# Fitting a minibinder to a PadR family regulator

How can a small protein cover a greasy surface while accommodating the polar groups around it? The site on this target, a PadR family transcriptional regulator from Blautia, mixes leucines, isoleucines and phenylalanines with charged side chains and loop backbone.

Target sequence: MGEKTLRLDIISMIILKLLSGKEAYAYEIMQEMDQTFNGLLTIQRGTIYPALYRMEEEGLITGQKRLTGKRMERVYYHIEPKGYEELEKLSKKCLELTETLQFFLKQDQGFTSDMRNVK

Starting binder, a helical minibinder of 86 residues: SDDEKKKKRILKFAVNFMIEVIDDLIDIAEDFNMPEEIRKAIKEIAKALDKNKDNRKKVRKVAKKLLKLVRKLLGPVLGKDLLKNQ

Computed backbone of the complex, before any changes:
């Protein structure tokens, strides 16, 4: 999938949100996602690695090799300033999505004064 | 009347917006191995919207179901305050 969709935005938003709290390698991100969503969103390896690659190319995150205790090196991802900006943008987009639906619910019943769906 | 034309335009926009959201949710469900009950809910919402896209009252009911589903899926990422302040 090369198309920019809400699906791609959600994957990026989740990864950026998790990395805003700590640095992590891909497997940790997958585990945190599964725990956070109680299995509702279980990302696969075929999905997460391409996403991390694209996000790194976009400058949202940076991967660095790091020793994990006495074990082999892992690539730990760190969120960059541009990544924080993107997270804020994606969060606002998701808020606007829910606000747009709420606006439609209130058209004939709640008497909303503005069309918030055009933000 | 002008009010009816405005409401009809808003309805068309709402339906198109919801179609886009539903299509994205379907793709997400396929990529993220979502539980079958969630996949079924998305399909039922899609069918209800297609069947009722010219009926403002029924489209509003579909929008309620869609909003609940979106909040369920996005809530863990966006936090409680984002859901409450919507």
């Amino acid at each position: 999938m090369g198309e920019k969709t809400l699906r791609l935005d959600i994957i990026s938003m989740i990864i950026l949100k998790l990395l805003s709290g700590k640095e992590a390698y891909a497997y940790e991100i997958m585990q945190e996602m599964d725990q956070t969503f109680n299995g509702l969103l279980t990302i696969q390896r075929g999905t997460i690695y391409p996403a991390l690659y694209r996000m790194e190319e976009e400058g949202l995150i940076t991967g660095q090799k790091r020793l994990t205790g006495k074990r082999m090196e892992r690539v730990y991802y760190h969120i960059e300033p541009k990544g924080y900006e993107e997270l804020e943008k994606l969060s606002k987009k998701c808020l606007e999505l829910t606000e747009t639906l709420q606006f439609f619910l209130k058209q004939d019943q709640g008497f909303t004064s503005d069309m918030r769906n055009v933000k | 009347s002008d009010d009816e034309k405005k409401k009809k335009r808003i309805l068309k926009f709402a339906v198109n917006f919801m179609i886009e959201v539903i299509d994205d949710l379907i793709d997400i469900a396929e990529d993220f191995n979502m539980p079958e009950e969630i996949r079924k809910a998305i399909k039922e919402i899609a069918k209800a919207l297609d069947k009722n896209k010219d009926n403002r009252k029924k489209v509003r009911k579909v929008a309620k179901k869609l909003l609940k589903l979106v909040r369920k899926l996005l809530g863990p990422v966006l936090g409680k305050d984002l859901l409450k302040n919507q």

All structures and binding effects described here come from computation, and none is an experimental observation. Every swap is made in the binder, and each design is compared with the baseline, the best design up to that point.

## Design 1

What happens with K to Y at position 7 and P to I at position 35?

Result: Predicted binding is weaker, so the baseline stays. Y7, on the first helix, reaches target F104, but the loop at 35 loses its contact with target L40. The binder shifts, and its F17 leaves target T100 and L101. These losses may outweigh the new aromatic contact.

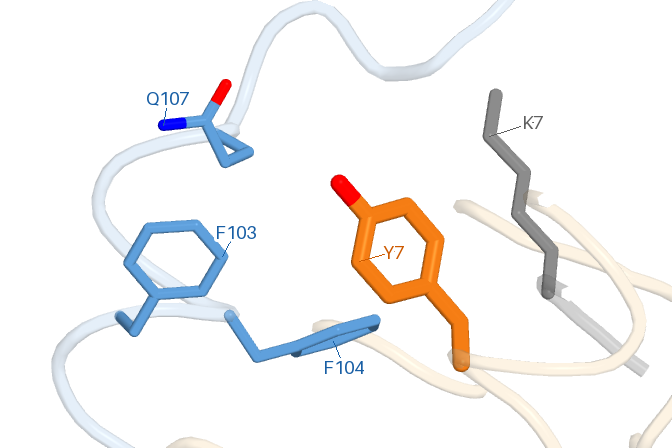
K to Y at position 7 near target F103, F104 and Q107, with the old binder overlaid on the new pose (old side chain gray, new orange, target blue). The close-ups each come from a single predicted structure, whose polar contacts are dashed; the text counts only contacts that most of the models share.

## Design 2

How do L to V at position 73 and L to E at position 78 fare?

Result: The design falls far behind in the prediction and is dropped. No reliable pose emerges. In the baseline's third helix, L73 rests on target L40, and L78 on target S91 and C94. Shortening one leucine and charging the other plausibly undermines this packing.

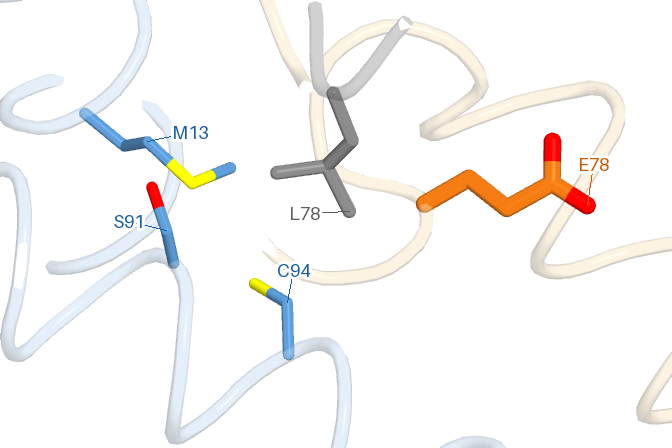
L to E at position 78, overlaid on the earlier pose beside target M13, S91 and C94.

## Design 3

What about R to F at position 56 with V to I at position 77?

Result: This design is predicted to bind better and becomes the baseline. On the third helix, R56 only grazes target D108, whereas F56 lies against target F104, D108 and F111. I77 retains valine's contacts with target I14, K17 and F37, though not M13. The new aromatic packing is a plausible cause, but neither swap is tested alone.

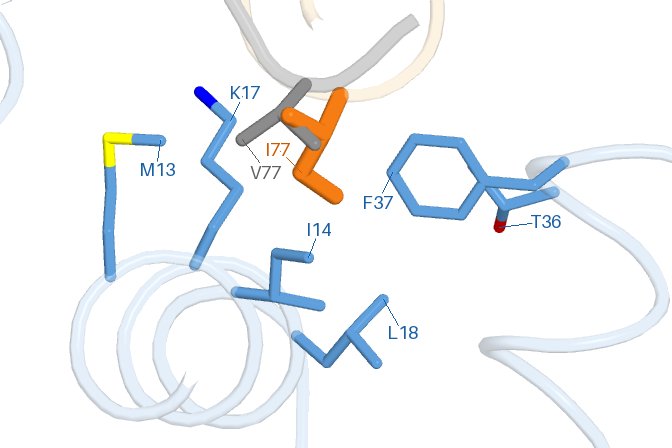
V to I at position 77 among target M13, I14, K17, L18, T36 and F37.

## Design 4

What follows from K to R at position 6, D to N at position 27 and L to H at position 67?

Result: Predicted binding is much weaker, and the baseline holds. R6 and N27, on the first helix, settle against target F111 and R7 respectively. H67 touches target T98 and L101, as leucine does. The contacts do not explain the drop, though burying polar histidine here may be costly.

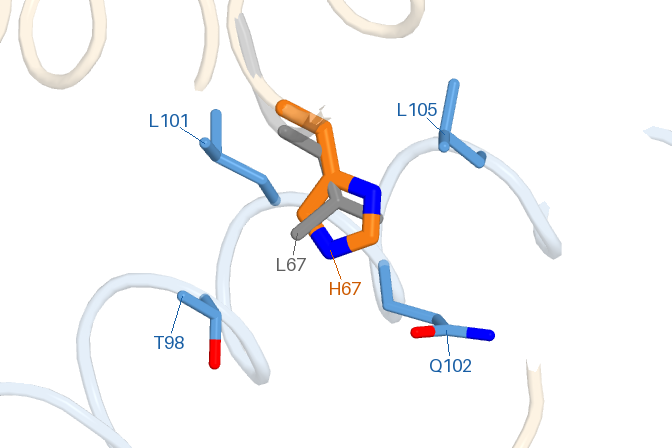
L to H at position 67 near target T98, L101, Q102 and L105.

## Design 5

What is the effect of K to R at position 7 and D to A at position 24?

Result: The prediction is essentially unchanged, and neither swap is kept. R7 loses lysine's contact with target F111. A24 gives up a hydrogen bond to the backbone of target L8 and touches target L6 instead. Neither lost contact appears essential.

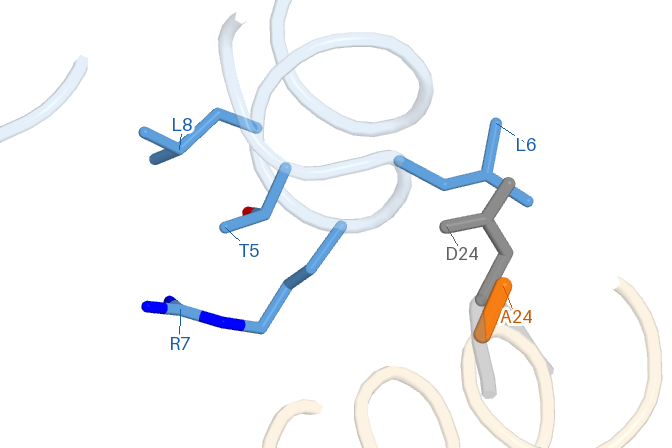
D to A at position 24 beside target T5, L6, R7 and L8.

## Design 6

How does the binder respond to L to M at position 66 and I to Y at position 77?

Result: It scores below the baseline in the prediction and is set aside. M66 keeps leucine's contact with target L101. Y77 adds target M13, but binder F32 loses its backbone hydrogen bond to target T42, and binder L74 leaves target C94. The bulky ring may disturb neighbouring packing.

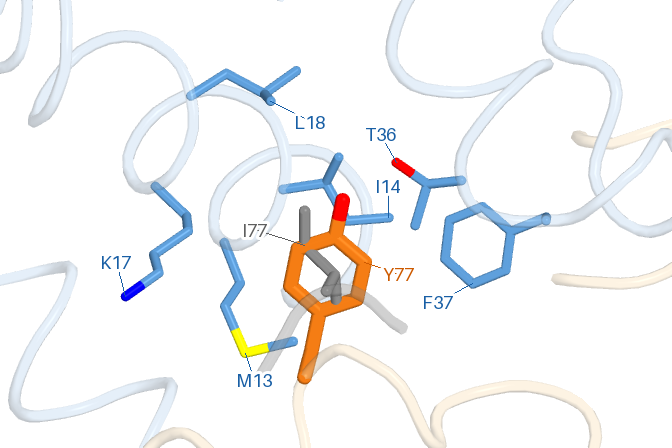
I to Y at position 77 among target M13, I14, K17, L18, T36 and F37.

## Design 7

What do K to R at position 57 and L to N at position 78 do?

Result: The design is predicted to bind worse, leaving the baseline in place. Neither residue at 57 makes lasting target contact. N78 keeps target C94 but loses M13, suggesting that a small polar amide replaces leucine poorly.

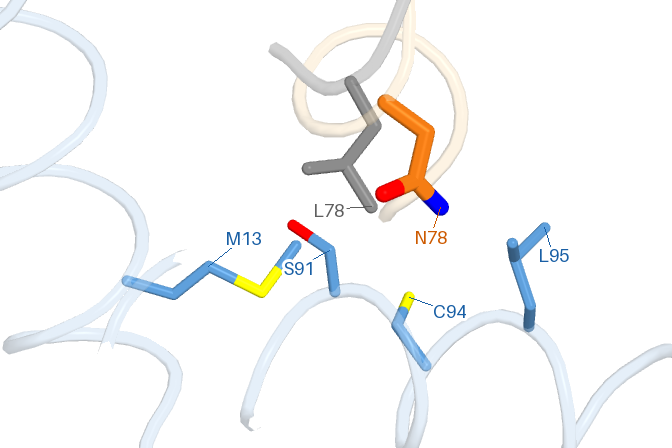
L to N at position 78 near target M13, S91, C94 and L95.

## Design 8

What comes of R to Q at position 60, V to L at position 70 and N to Q at position 85?

Result: Predicted binding is stronger, and all three swaps enter the baseline. On the third helix, Q60 trades a salt bridge with target D108 for hydrogen bonds to the backbone of target F104 and Q107. Position 70 moves from target L97 to T98. In the tail, where N85 has no steady partner, Q85 hydrogen-bonds to target T98, Q102 and the L95 backbone. Glutamine's reach may help, though the credit cannot be divided.

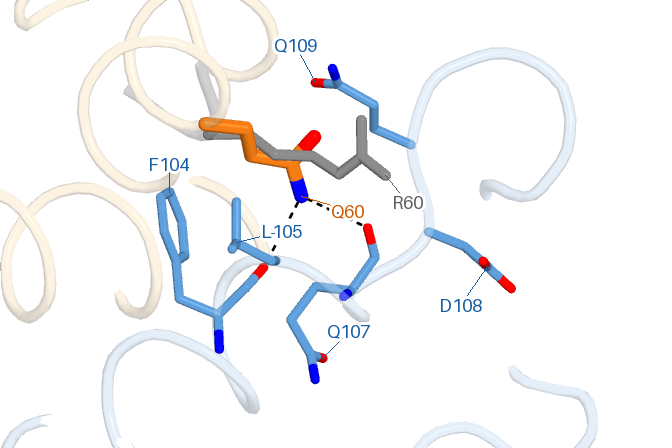
R to Q at position 60 near target F104, L105, Q107, D108 and Q109.

## Design 9

How do M to I at position 34, L to I at position 74 and Q to F at position 85 compare?

Result: They come out behind in the prediction and are discarded. I34 only brushes target L41, where methionine packs, while I74 still meets target C94. F85 cannot make glutamine's side-chain hydrogen bonds and hardly reaches the target. Either loss could matter.

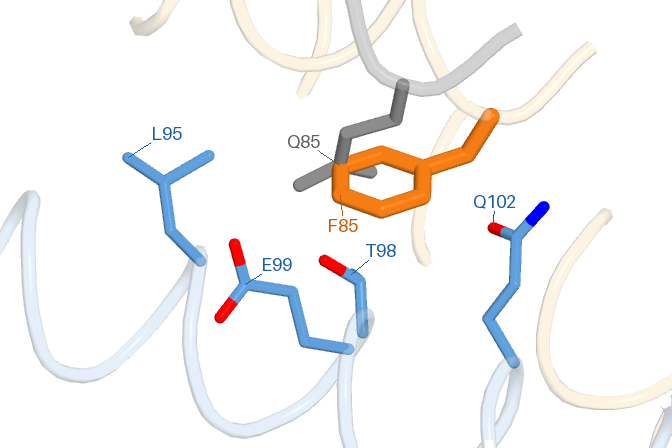
Q to F at position 85 near target L95, T98, E99 and Q102.

## Design 10

What happens with F to R at position 17 and I to L at position 77?

Result: The pair is predicted to bind worse and is not kept. F17 lies against target L6, L97, T100 and L101, whereas R17 merely skims L97. L77 exchanges target K17 for M13, and binder Q85 loses hydrogen bonds. A charge probably suits the greasy patch around binder position 17 poorly.

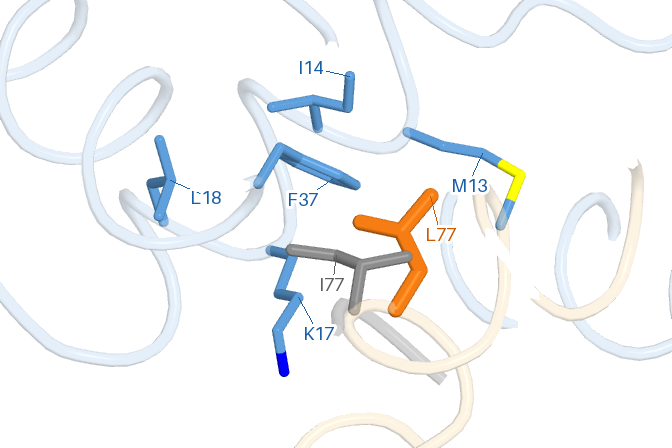
I to L at position 77 among target M13, I14, K17, L18 and F37.

## Design 11

What about L to A at position 66 with L to Q at position 73?

Result: Predicted binding is far weaker, so the baseline stands. The model finds no dependable pose. L66 normally covers target L101, while L73 lightly touches target F37, L40 and L41. Losing both leucines may weaken the interface or the binder's own fold.

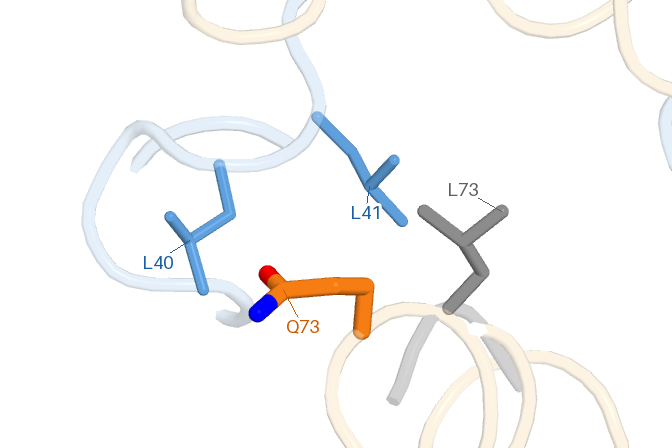
L to Q at position 73 beside target L40 and L41.

## Design 12

How do F to P at position 32, F to W at position 56 and Q to K at position 85 fare?

Result: This design scores below the baseline in the prediction and is dropped. F32, ending the first helix, fills a hydrophobic patch including target I11 and L41 and bonds to the target T42 backbone. Proline, which lacks a backbone NH, keeps none of this. W56 preserves phenylalanine's contacts, while K85 loses glutamine's hydrogen bonds.

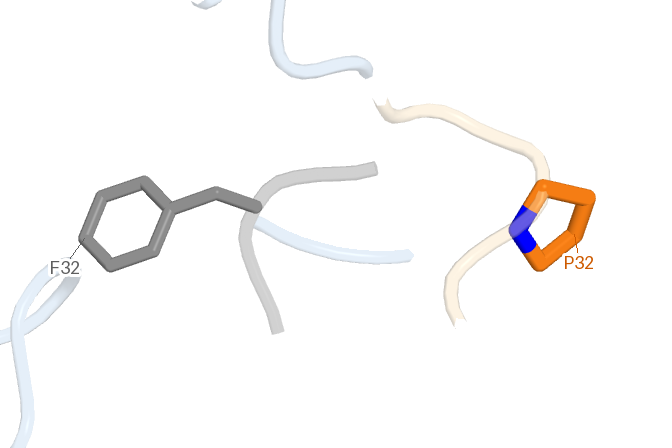
F to P at position 32, with the old binder overlaid on the new pose and no target residue close enough to draw.

## Design 13

What follows from F to L at position 56 and L to F at position 78?

Result: Predicted binding is weaker, and the baseline is retained. L56 keeps target F104 but loses Q107. F78 adds target C94 to leucine's contacts, yet binder Q85 loses its hydrogen bonds to target L95 and T98. The larger ring may displace the tail.

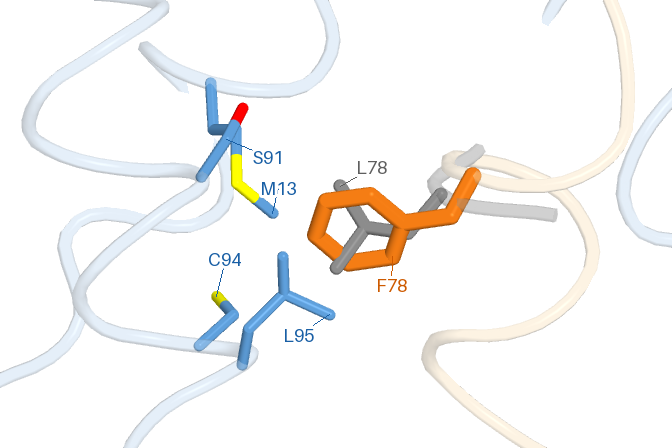
L to F at position 78 near target M13, S91, C94 and L95.

## Design 14

What do D to T at position 3, E to K at position 30 and L to M at position 66 do?

Result: The design is level with the baseline in the prediction and is not adopted. Positions 3 and 30, on the first helix, have little target contact before or after. M66 still covers target L101, so methionine seems an adequate substitute.

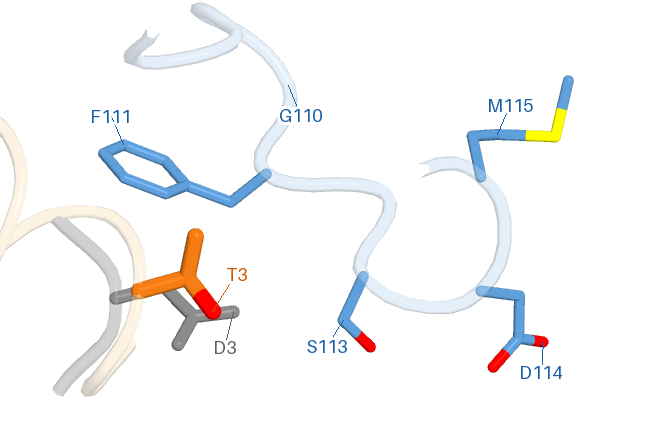
D to T at position 3, with target G110, F111, S113, D114 and M115.

## Design 15

What is the effect of K to N at position 7 and E to Q at position 20?

Result: Predicted binding is about the same, and the baseline stays. N7 sits closer against target Q109, while Q20 loses glutamate's hydrogen bond to the backbone of target L6. These changes may be minor or may cancel.

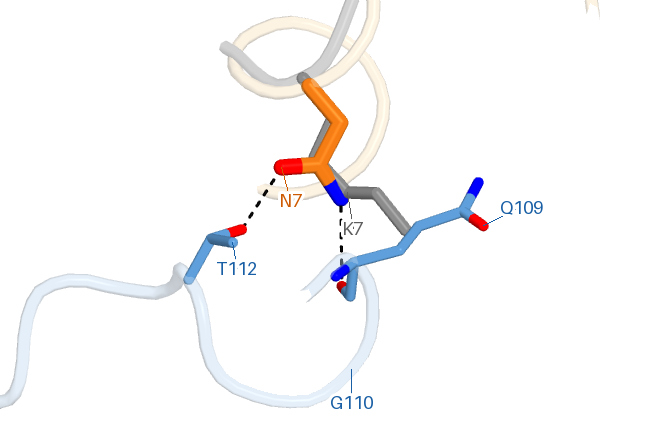
K to N at position 7 near target Q109, G110 and T112.

## Design 16

How does the binder respond to K to R at position 57 and L to H at position 78?

Result: It comes out behind in the prediction, and neither swap is kept. R57 has no steady target partner. H78 retains target S91 but loses M13 and L95, and the binder's tail also leaves target L95. Polarity at 78 again looks unfavorable.

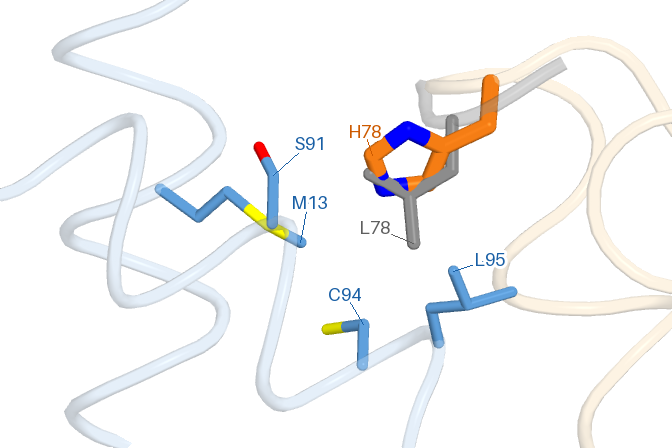
L to H at position 78 near target M13, S91, C94 and L95.

## Design 17

What comes of A to M at position 14 and F to L at position 32?

Result: The design is predicted to bind better and takes over as the baseline. On the first helix, A14 touches only target F104, whereas M14 also reaches T100 and L101. L32 covers less than phenylalanine but retains target I11, L41 and the T42 backbone bond. Methionine may fill spare room, although its effect is not isolated.

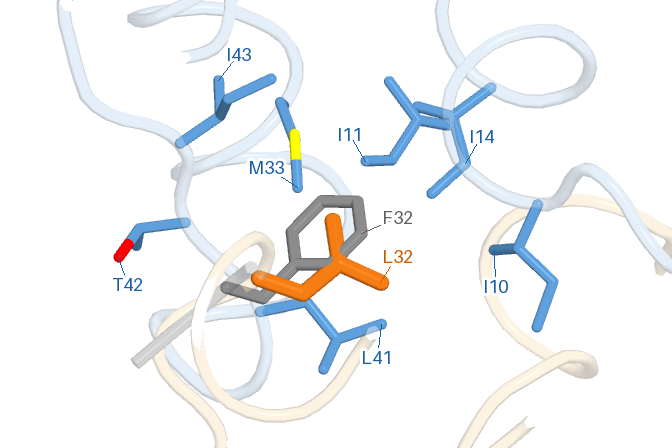
F to L at position 32 among target I10, I11, I14, M33, L41, T42 and I43.

## Design 18

What happens with F to H at position 17, V to F at position 59 and I to D at position 77?

Result: Predicted binding is much weaker, and the swaps are discarded. No trustworthy pose is found. H17 and D77 put polar groups where the baseline meets target leucines, and F59 adds bulk where valine already touches target F104. Any of these could contribute.

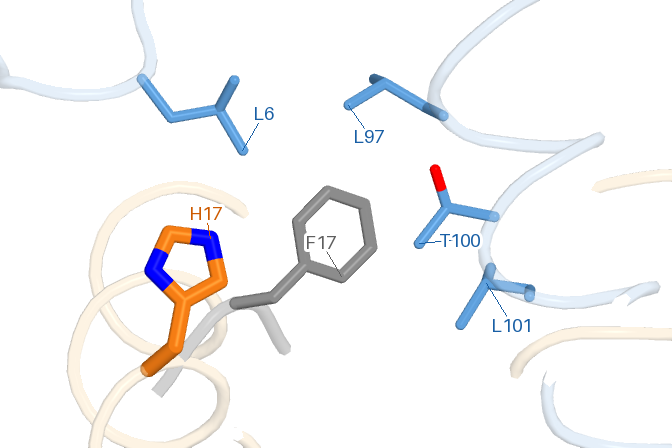
F to H at position 17, overlaid on the earlier pose beside target L6, L97, T100 and L101.

## What does this target want from a binder?

The best overall is design 17, which carries the swaps from designs 3, 8 and 17 and is predicted to bind far better than the starting binder.

Final sequence: SDDEKKKKRILKFMVNFMIEVIDDLIDIAEDLNMPEEIRKAIKEIAKALDKNKDNFKKVQKVAKKLLKLLRKLLGPILGKDLLKQQ

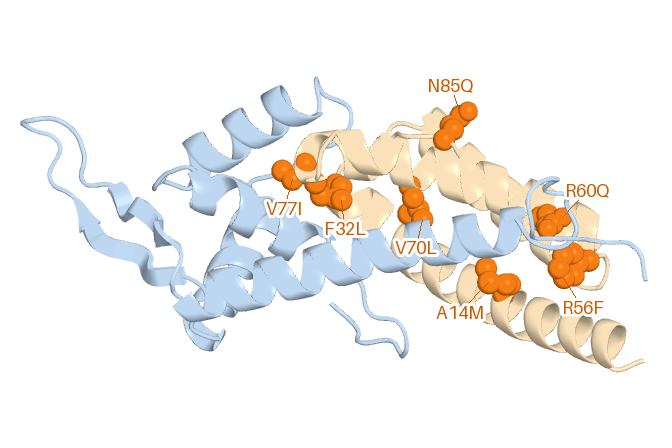
The final complex, with the target pale blue, the binder pale orange and side chains that differ from the start as orange spheres.

The predictions favor hydrophobic cover over two regions. Binder M14, F17, F56, V59, L66 and L67 cover the target helix running through L97, L101 and F104. Binder L32, M34, P35, L73 and I77 cover the patch formed by target I11, I14, F37, L40 and L41, with binder L78 nearby against target M13. Aliphatic side chains of moderate size appear to suit 32, 77 and 78.

At the edges, the predictions favor backbone pairing between binder position 32 and target T42, and glutamines at binder positions 60 and 85, although Q85's hydrogen bonds do not persist in the final model. Binder positions 3, 20, 24 and 30 seem tolerant of the swaps tried.

The predictions argue against polar or charged residues at binder positions 17, 67, 73, 77 and 78, large rings at 77 or 78, proline at 32 and alanine at 66. Because the swaps come in groups, each of these preferences remains an inference.